Interviewer: The target is D-inositol-3-phosphate glycosyltransferase from Chitinophagaceae bacterium, and the binder is a nanobody; each chain is numbered sequentially.

Target sequence: MPKQKIILSLMGKDAYADYVGYKKRKMSSRYLTILTLLIQPFVAYIISKSKNIEKYVWLKKKSVIIPNGIDINRFKPTIVKKNNENKTILFLGDKFNIRKNFKLVEESISLLKEQKINLITPYPSKHETIVSYMNSCDILVFPSFMEGSPNVIKEAMACNCPIVATNVGDIEWLFGGEPGCYLADFTSKDFAKKIEYALRFAEIHKKTNGRNRLIELGLDSDTVAKKIINIYKKLLNNNENLD

Starting nanobody: QVQLQESGGGLVQAGGSLRLSCAASGGKLSIYTMAWFRQAPGKAREFAAGISASGSSPDYEDSVKGRFTISRDNAKNTMYLQMNSLKPEDTAVYYCAAVLLLLFSAAGLEILYDYWGKGTQVTVSS

Backbone model:
């Protein structure tokens, strides 16, 4: 058992390994970090889904970082008829989860001069409902304090949805300067400013080219799956050179 | 499909410096994880330095750490390798390489890179 080759995927909601069945807690994150460090000599390969997770992987020559892919056949732009003049802002996630930082959205909206804002906060939601919200809203807001490679961002990009997000995880790389996708700091002043930019973008252009960015990065689920399989095959064929 | 072209190689005396450039065409360099590999005469090609697309810290082979600095300028669509305190052992053909996806460019994993330049010769005389 100690020399078995295992590909450990550090996937999940908080970027900590679920390999040993440990349920994470913020006050015990040092325990999870220590546990992750102790098990690394016993796994041959580690796939991390973001750079933030990678800092817990001290055997870096065994580490490969591949973000989660997104089902671009499910998440795609659709034509949506708009019946009202209100600007629709979408927030996805549990408003009571401190990590999602809904308070920043509330504070930022209170700073806007625009009076016709409709804030949509569906939770929980089914995937087909989420796709409909992303296609019908004017912008998505994503003020999270901490993320790895957030699926909501990739899903919104695949729908060409304009976005305002805090710069956490790999979001800056995902956006790549895409017009209509804005990075904000954690102040309500800056977040509100970026909301105003995004609402004006949506008024003029309606949609981004975020879908093309996502495809260019190879982040559709089929391409990511093929890449993982190909990496696995290459590493097995070159096994004697990995020492 | 991205195409890579190295430049900046040449002959230099030991202790000297060179700056290699890797220019990209047919694609945005910023979406790729990039690396420099080098091949000394009669040896296998080996990892020298890498930089991920997500902006993770640069990574270096131990023998070049502290002497080489990898960087990129996305506005110019170019990656650089600043090589200081050059030694005769640094004599090699230097290749830039790219791969689409967030791959950690661990030393010795050249087979994971999809796109390669033609290489540039660096010769360090004693």
């Amino acid at each position: 058992m100690p020399k078995q080759k295992i590909i450990l995927s550090l996937m999940g909601k908080d970027a900590y390994a679920d390999y040993v069945g440990y349920k994470k807690r913020k006050m015990s994150s040092r325990y999870l970090t220590i546990l992750t460090l102790l098990i690394q000599p016993f796994v041959a390969y580690i796939i991390s889904k973001s750079k933030n997770i990678e800092k817990y992987v001290w055997l870096k020559k065994k580490s490969v970082i591949i973000p989660n892919g997104i089902d671009i056949n499910r998440f795609k732009p659709t034509i949506v008829k708009k019946n009202n003049e209100n600007k629709t802002i979408l927030f996805l996630g549990d408003k009571f989860n401190i990590r999602k930082n809904f308070k920043l959205v509330e504070e930022s909206i209170s700073l806007l001069k625009e009076q016709k804002i409709n804030l949509i906060t569906p939770y929980p939601s089914k995937h087909e409902t989420i796709v409909s919200y992303m296609n019908s809203c004017d912008i998505l807001v994503f003020p999270s304090f901490m993320e790895g490679s957030p699926n909501v961002i990739k899903e919104a990009m695949a729908c060409n949805c304009p976005i305002v997000a805090t710069n956490v995880g790999d979001i800056e790389w995902l956006f790549g300067g895409e017009p209509g996708c804005y990075l904000a700091d954690f102040t309500s002043k800056d977040f509100a400013k970026k909301i105003e930019y995004a609402l004006r973008f949506a008024e003029i252009h309606k949609k981004t080219n975020g879908r093309n960015r996502l495809i260019e990065l190879g982040l559709d689920s089929d391409t990511v799956a093929k890449k993982i399989i190909n990496i696995y095959k290459k590493l097995l064929n070159n096994n004697e050179n990995l020492d | 499909q991205v195409q890579l072209q190295e430049s900046g190689g040449g002959l230099v005396q030991a202790g000297g410096s060179l700056r290699l450039s890797c220019a990209a065409s047919g694609g945005k360099l910023s979406i790729y994880t990039m690396a420099w590999f080098r091949q000394a005469p009669g040896k296998a090609r080996e990892f020298a330095a890498g930089i991920s697309a997500s902006g993770s810290s640069p990574d270096y082979e131990d023998s070049v750490k502290g002497r080489f600095t990898i960087s990129r300028d996305n506005a110019k669509n170019t990656m650089y390798l600043q090589m200081n305190s050059l030694k005769p052992e640094d004599t090699a053909v230097y290749y830039c390489a790219a791969v689409l996806l967030l791959l950690f460019s661990a030393a010795g994993l050249e087979i994971l890179y999809d796109y390669w330049g033609k290489g540039t010769q660096v010769t360090v005389s004693s």

Every structure here is modelled, and every statement about binding is a computed prediction, not a laboratory measurement. The first trial pairs two substitutions, A53L and L112D. What do the original residues do?

Designer: In the binder's CDR2, A53 packs on the target's W173. In CDR3, L112 rests against the target's I231. The double variant is inferior by the score, so the start remains the running best. The model can't place it with confidence, which leaves no new contacts to read. One plausible factor is that D112 puts a charge where a nonpolar side chain met isoleucine, but the pair doesn't separate the two effects.

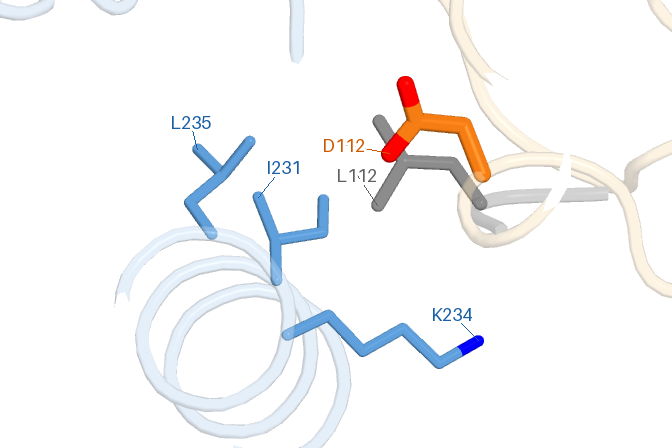
L112D, with the old side chain gray, the new one orange and the target's I231, K234 and L235 blue. Each close-up shows one of several predicted models, with close polar atoms joined by dashes; the text follows the consensus of the predictions, so the two can differ.

Interviewer: The next trial combines V99S and I111V, both in CDR3. What is there beforehand?

Designer: V99 only grazes the target's K227. I111 packs on K234 and N238 and makes a backbone hydrogen bond to K234. With both substitutions, the design is expected to be a stronger binder, and it becomes the running best. S99 now hydrogen-bonds to K227, while V111 packs on K234 and L235. Nearby, L100 gains a backbone hydrogen bond to K227, though A53 loses W173. A polar side chain probably suits the lysine better than valine did, but the gain belongs to the pair.

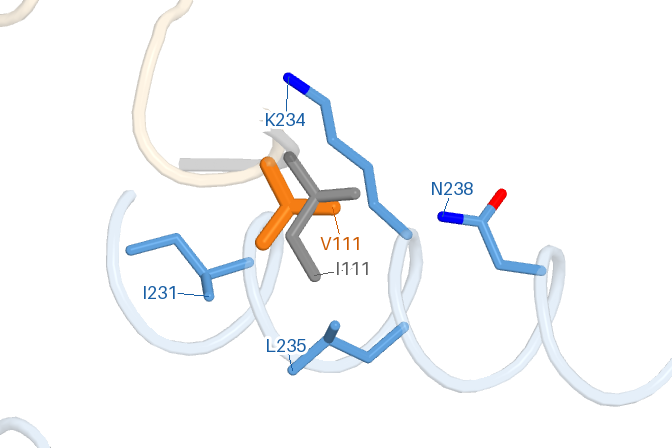
I111V, shown with the target's I231, K234, L235 and N238.

Interviewer: With S99 and V111 kept, L100M and L102W are tried together. What do those leucines touch?

Designer: L100 packs on the target's L217 and has that backbone hydrogen bond to K227. L102 makes only light contact with V64, I65 and I66. The variant is predicted to weaken binding by a large margin, and the running best stands. No reliable pose comes back, so the contacts can't say which substitution matters. The added bulk of tryptophan may be hard to fit.

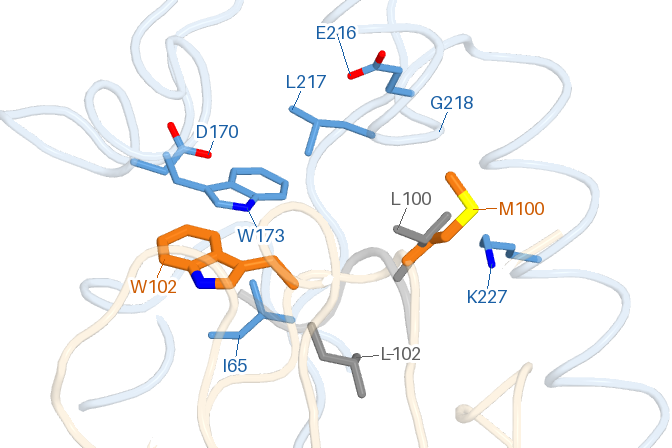
L100M and L102W, near target residues including I65, W173, L217 and K227.

Interviewer: Then L101I and D114H, again as a pair. What is at stake?

Designer: L101 packs on the target's L219, V224 and K227, and D114 forms a salt bridge with K227. This trial comes out far behind in the prediction and is not carried forward. Again the model settles on no dependable placement. Replacing aspartate with histidine gives up a full negative charge opposite a lysine, a likely cost, although L101I could also contribute.

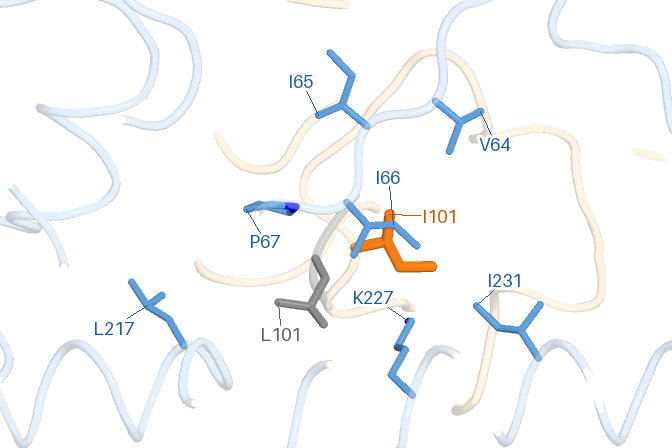
L101I, shown with the target's V64, I65, I66, P67, L217, K227 and I231.

Interviewer: Now a single substitution, F104L. What does the phenylalanine do?

Designer: F104 packs on the target's I65, G148 and D170. The leucine variant scores far below the running best, which stays unchanged. Its pose is too uncertain to interpret, and the earlier contacts alone don't explain so large a drop.

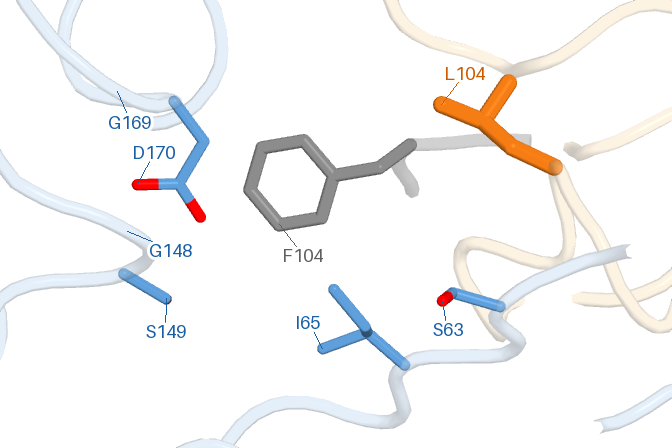
F104L, shown with target residues including S63, I65, G148 and D170.

Interviewer: The same position is tested with F104G, which removes the side chain altogether. Where does that land?

Designer: The same packing on I65, G148 and D170 is at stake, yet this variant is superior by the score and becomes the running best. G104 has no lasting contact with the target. The pose shifts: K28 packs on E216, A53 regains W173 and L101 reaches T223. Losing the bulky aromatic ring may let the binder settle differently, though that doesn't explain why leucine fared so badly.

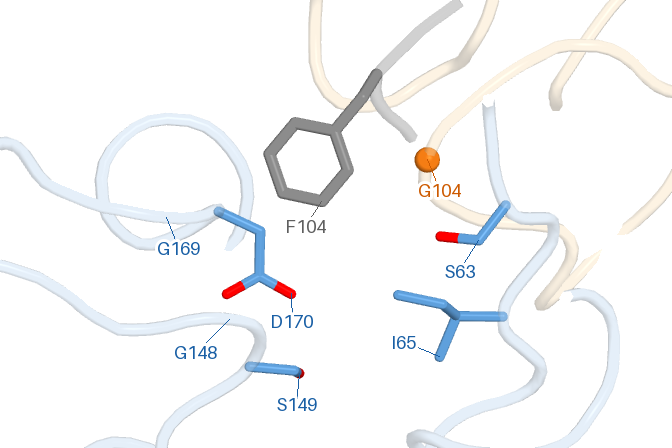
F104G, shown with the target's S63, I65, G148, S149, G169 and D170.

Interviewer: With G104 in place, S99V and A106G are paired. What do the current residues contribute?

Designer: S99 hydrogen-bonds to the target's K227; A106 has no steady target contact. The pair is expected to be a weaker binder, so neither substitution is kept. V99 merely brushes K227. G106 gains a backbone-to-backbone hydrogen bond with S63, and D114 a salt bridge with K234, but L100 loses its backbone hydrogen bond to K227 and L101 its packing on P67. Valine can't replace serine's side-chain hydrogen bond, which may account for part of the loss.

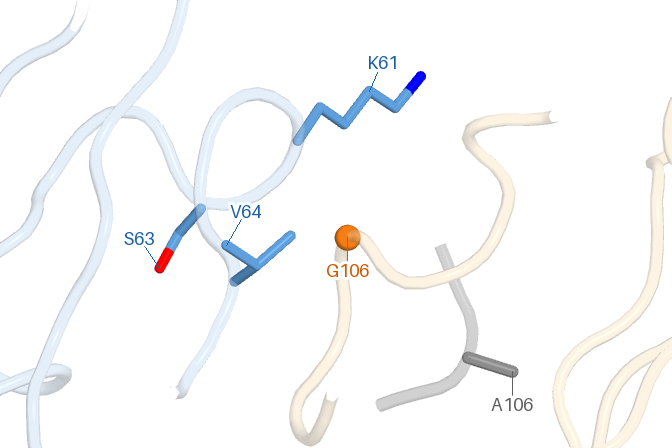
A106G, shown with the target's K61, S63 and V64.

Interviewer: Next come L102H and V111T. What are they replacing?

Designer: L102 packs on the target's V64. V111 packs on K234 and L235 and makes a backbone hydrogen bond to K234. The variant scores far below, leaving the running best as it was. There is no trustworthy pose. Both substitutions put polar groups where nonpolar side chains were packing, a reasonable suspect, but their shares can't be divided.

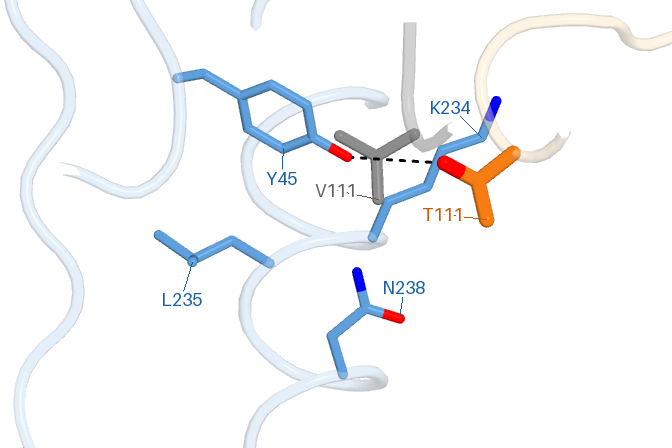
V111T, shown with the target's Y45, K234, L235 and N238.

Interviewer: V111I returns to the starting residue, this time beside L109N. What does L109 do?

Designer: L109 has no steady contact with the target, whereas V111 has the contacts just described. The pair is far inferior by the score and is dropped. The model offers no firm placement. Isoleucine is slightly larger than valine, but with L109N alongside, the contacts don't reveal the cause.

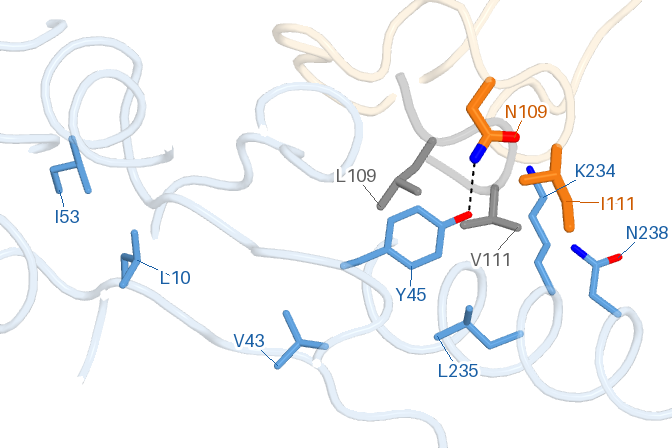
V111I and L109N, near target residues including Y45, K234, L235 and N238.

Interviewer: The following trial joins S30N in CDR1 to L103F in CDR3. What do those positions hold?

Designer: S30 makes a backbone hydrogen bond to the target's W173. L103 packs on I65, P67 and W173 and shares a backbone-to-backbone hydrogen bond with I65. The double variant comes out behind in the prediction, so the running best stays. N30 has no steady contact, and F103 keeps the I65 hydrogen bond but loses P67. S105 gains contacts with E54 and K60, while A53 loses W173. Those losses may outweigh the gains, but the trial can't assign blame.

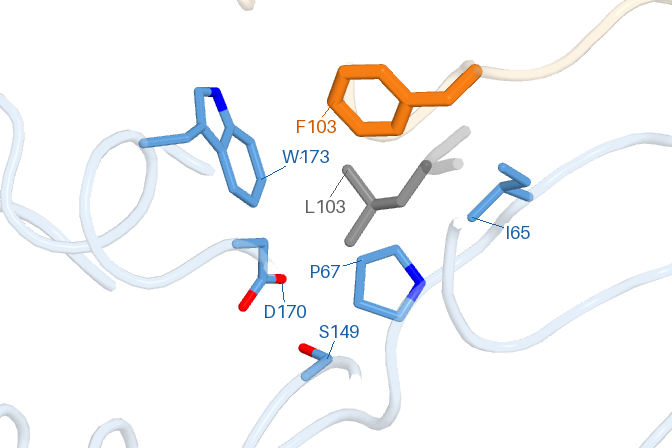
L103F in the pairing with S30N, shown with the target's I65, P67, S149, D170 and W173.

Interviewer: S99W and V111Y put two aromatics into CDR3. What would they displace?

Designer: They displace S99's hydrogen bond to the target's K227 and V111's packing on K234 and L235. Binding is predicted to weaken greatly, and neither substitution is carried forward. No confident arrangement emerges. Both new side chains are much larger, so crowding is a fair guess, with no way to split the effect.

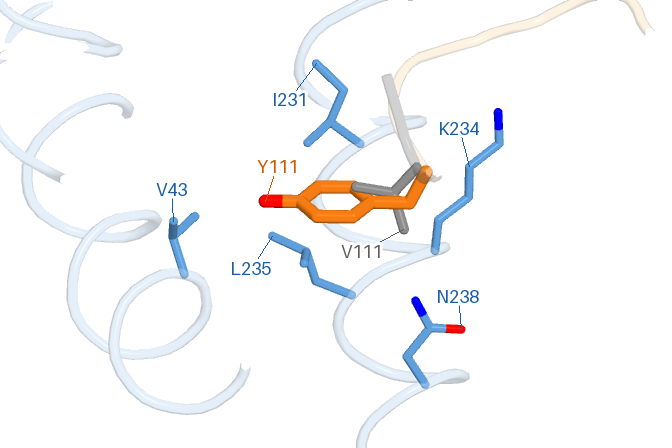
V111Y, shown with the target's V43, I231, K234, L235 and N238.

Interviewer: L103F is now tried alone. Does isolating it help?

Designer: It does, because L103 has the same contacts as before: I65, P67 and W173. The single variant is inferior by the score, and L103 stays. F103 retains all of those contacts, including the backbone hydrogen bond. Elsewhere, D59 loses a salt bridge with K62 and L101 loses T223. The direct contacts don't explain the result; phenylalanine's different size and shape may disturb the surroundings.

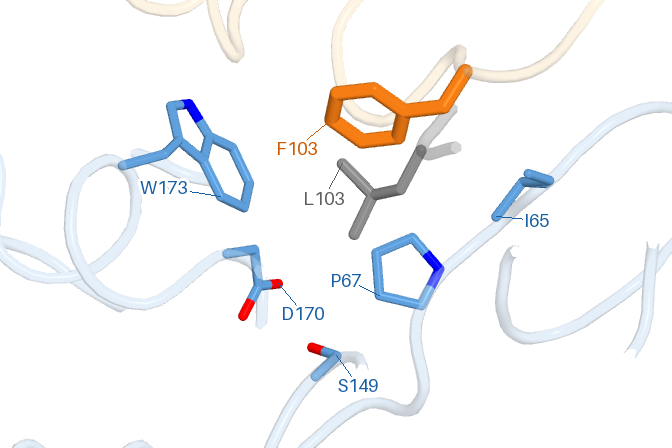
L103F on its own, shown with the target's I65, P67, S149, D170 and W173.

Interviewer: P58T and D59S move to CDR2. What do they change?

Designer: P58 has no steady contact, but D59 packs on the target's K62 and forms a salt bridge with it. The variant scores about level with the running best, which is retained. Neither T58 nor S59 holds a steady contact, and the pose shifts. The K62 salt bridge therefore seems to add little to predicted binding here.

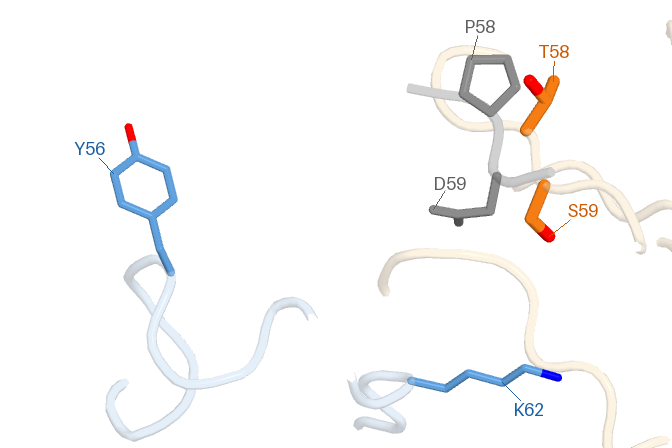
P58T and D59S, shown with the target's Y56 and K62.

Interviewer: L103F comes back with G108M. What is G108 doing?

Designer: G108 has no steady target contact; L103 still packs on I65, P67 and W173. This pair is expected to be a weaker binder and is set aside. F103 keeps its contacts and M108 finds none. A106 gains a backbone hydrogen bond with S63, but A53 loses W173. That loss may matter, though the contacts give no full explanation.

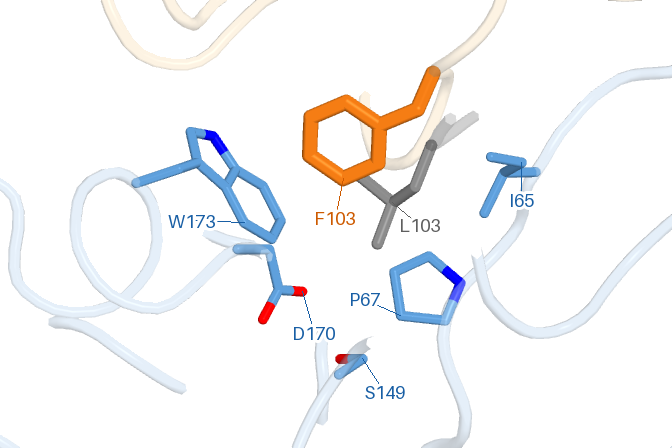
L103F in the pairing with G108M, shown with the target's I65, P67, S149, D170 and W173.

Interviewer: V111F and D114Q are next. What do they put at risk?

Designer: V111's packing on the target's K234 and L235, and D114's salt bridge with K227. The variant comes out far behind in the prediction, and the running best holds. Its pose can't be read with confidence. Glutamine is neutral, so it can't form that salt bridge, a likely part of the problem; the larger F111 may be another.

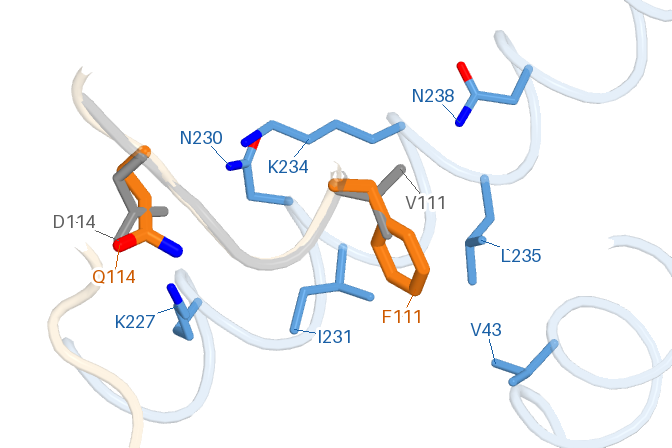
V111F and D114Q, shown with target residues including K227, I231, K234 and L235.

Interviewer: S54T and L100F are combined. What do S54 and L100 touch?

Designer: S54 packs on the target's W173. L100 packs on L217 and has a backbone hydrogen bond to K227. Together the substitutions are predicted to strengthen binding, and both are kept. T54 still packs on W173. F100 keeps the backbone hydrogen bond and packs on T223 and K227, while I31 gains a backbone hydrogen bond to W173. Phenylalanine's broad nonpolar surface may help, but S54T shares the credit.

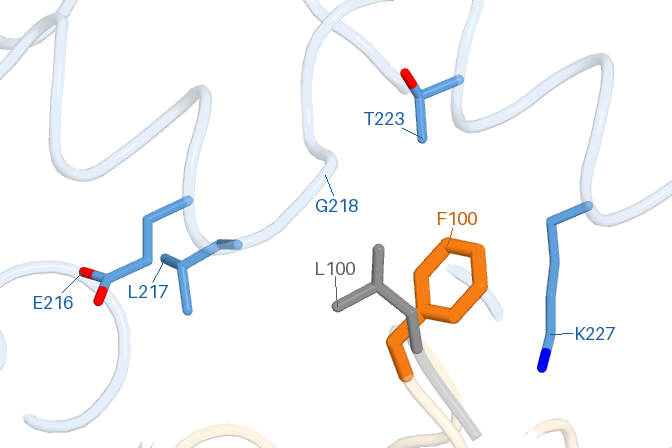
L100F, shown with the target's E216, L217, G218, T223 and K227.

Interviewer: Which design is the overall best?

Designer: This one, carrying V99S, I111V, F104G, S54T and L100F. It scores far above the start.

Final nanobody: QVQLQESGGGLVQAGGSLRLSCAASGGKLSIYTMAWFRQAPGKAREFAAGISATGSSPDYEDSVKGRFTISRDNAKNTMYLQMNSLKPEDTAVYYCAASFLLLGSAAGLEVLYDYWGKGTQVTVSS

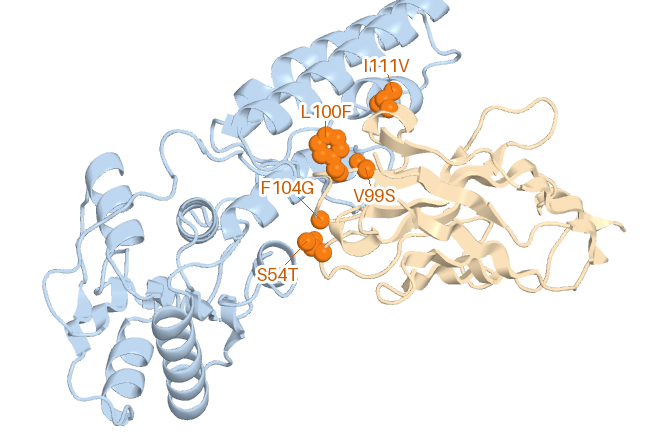
The whole final complex, with the target pale blue, the binder pale orange and the side chains that differ from the start shown as orange spheres.

Interviewer: So what does this target want from a binder?

Designer: The predictions favor a mostly nonpolar CDR3 with a few well-placed polar groups. L101, L102, L103 and L112 pack against the target's P67, V64, I65 and I231, among others. Only L103 has been tested alone, and there leucine is preferred to phenylalanine. F100 looks favorable over T223 and K227, though it arrives with S54T.

The target's lysines call for different partners. S99 suits K227 better than valine in two paired trials that point the same way, and D114 offers K227 a negative charge. Replacing D114 with histidine or glutamine accompanies large predicted losses, always beside another substitution. At 111, compact, nonpolar valine is favored against K234 and L235; threonine, isoleucine, tyrosine and phenylalanine all fare worse, but never alone.

Around W173, the best design uses A53, T54, L103 and the backbone of I31. At 104, the single substitutions are clearer: glycine beats phenylalanine, and leucine falls far behind it.

The predictions advise against adding bulk at 99 or 111, placing a charge at 112 or giving up the acid at 114, with the caution that those trials are all paired. They also suggest not chasing every contact: the salt bridge from D59 to K62 can go with little predicted change.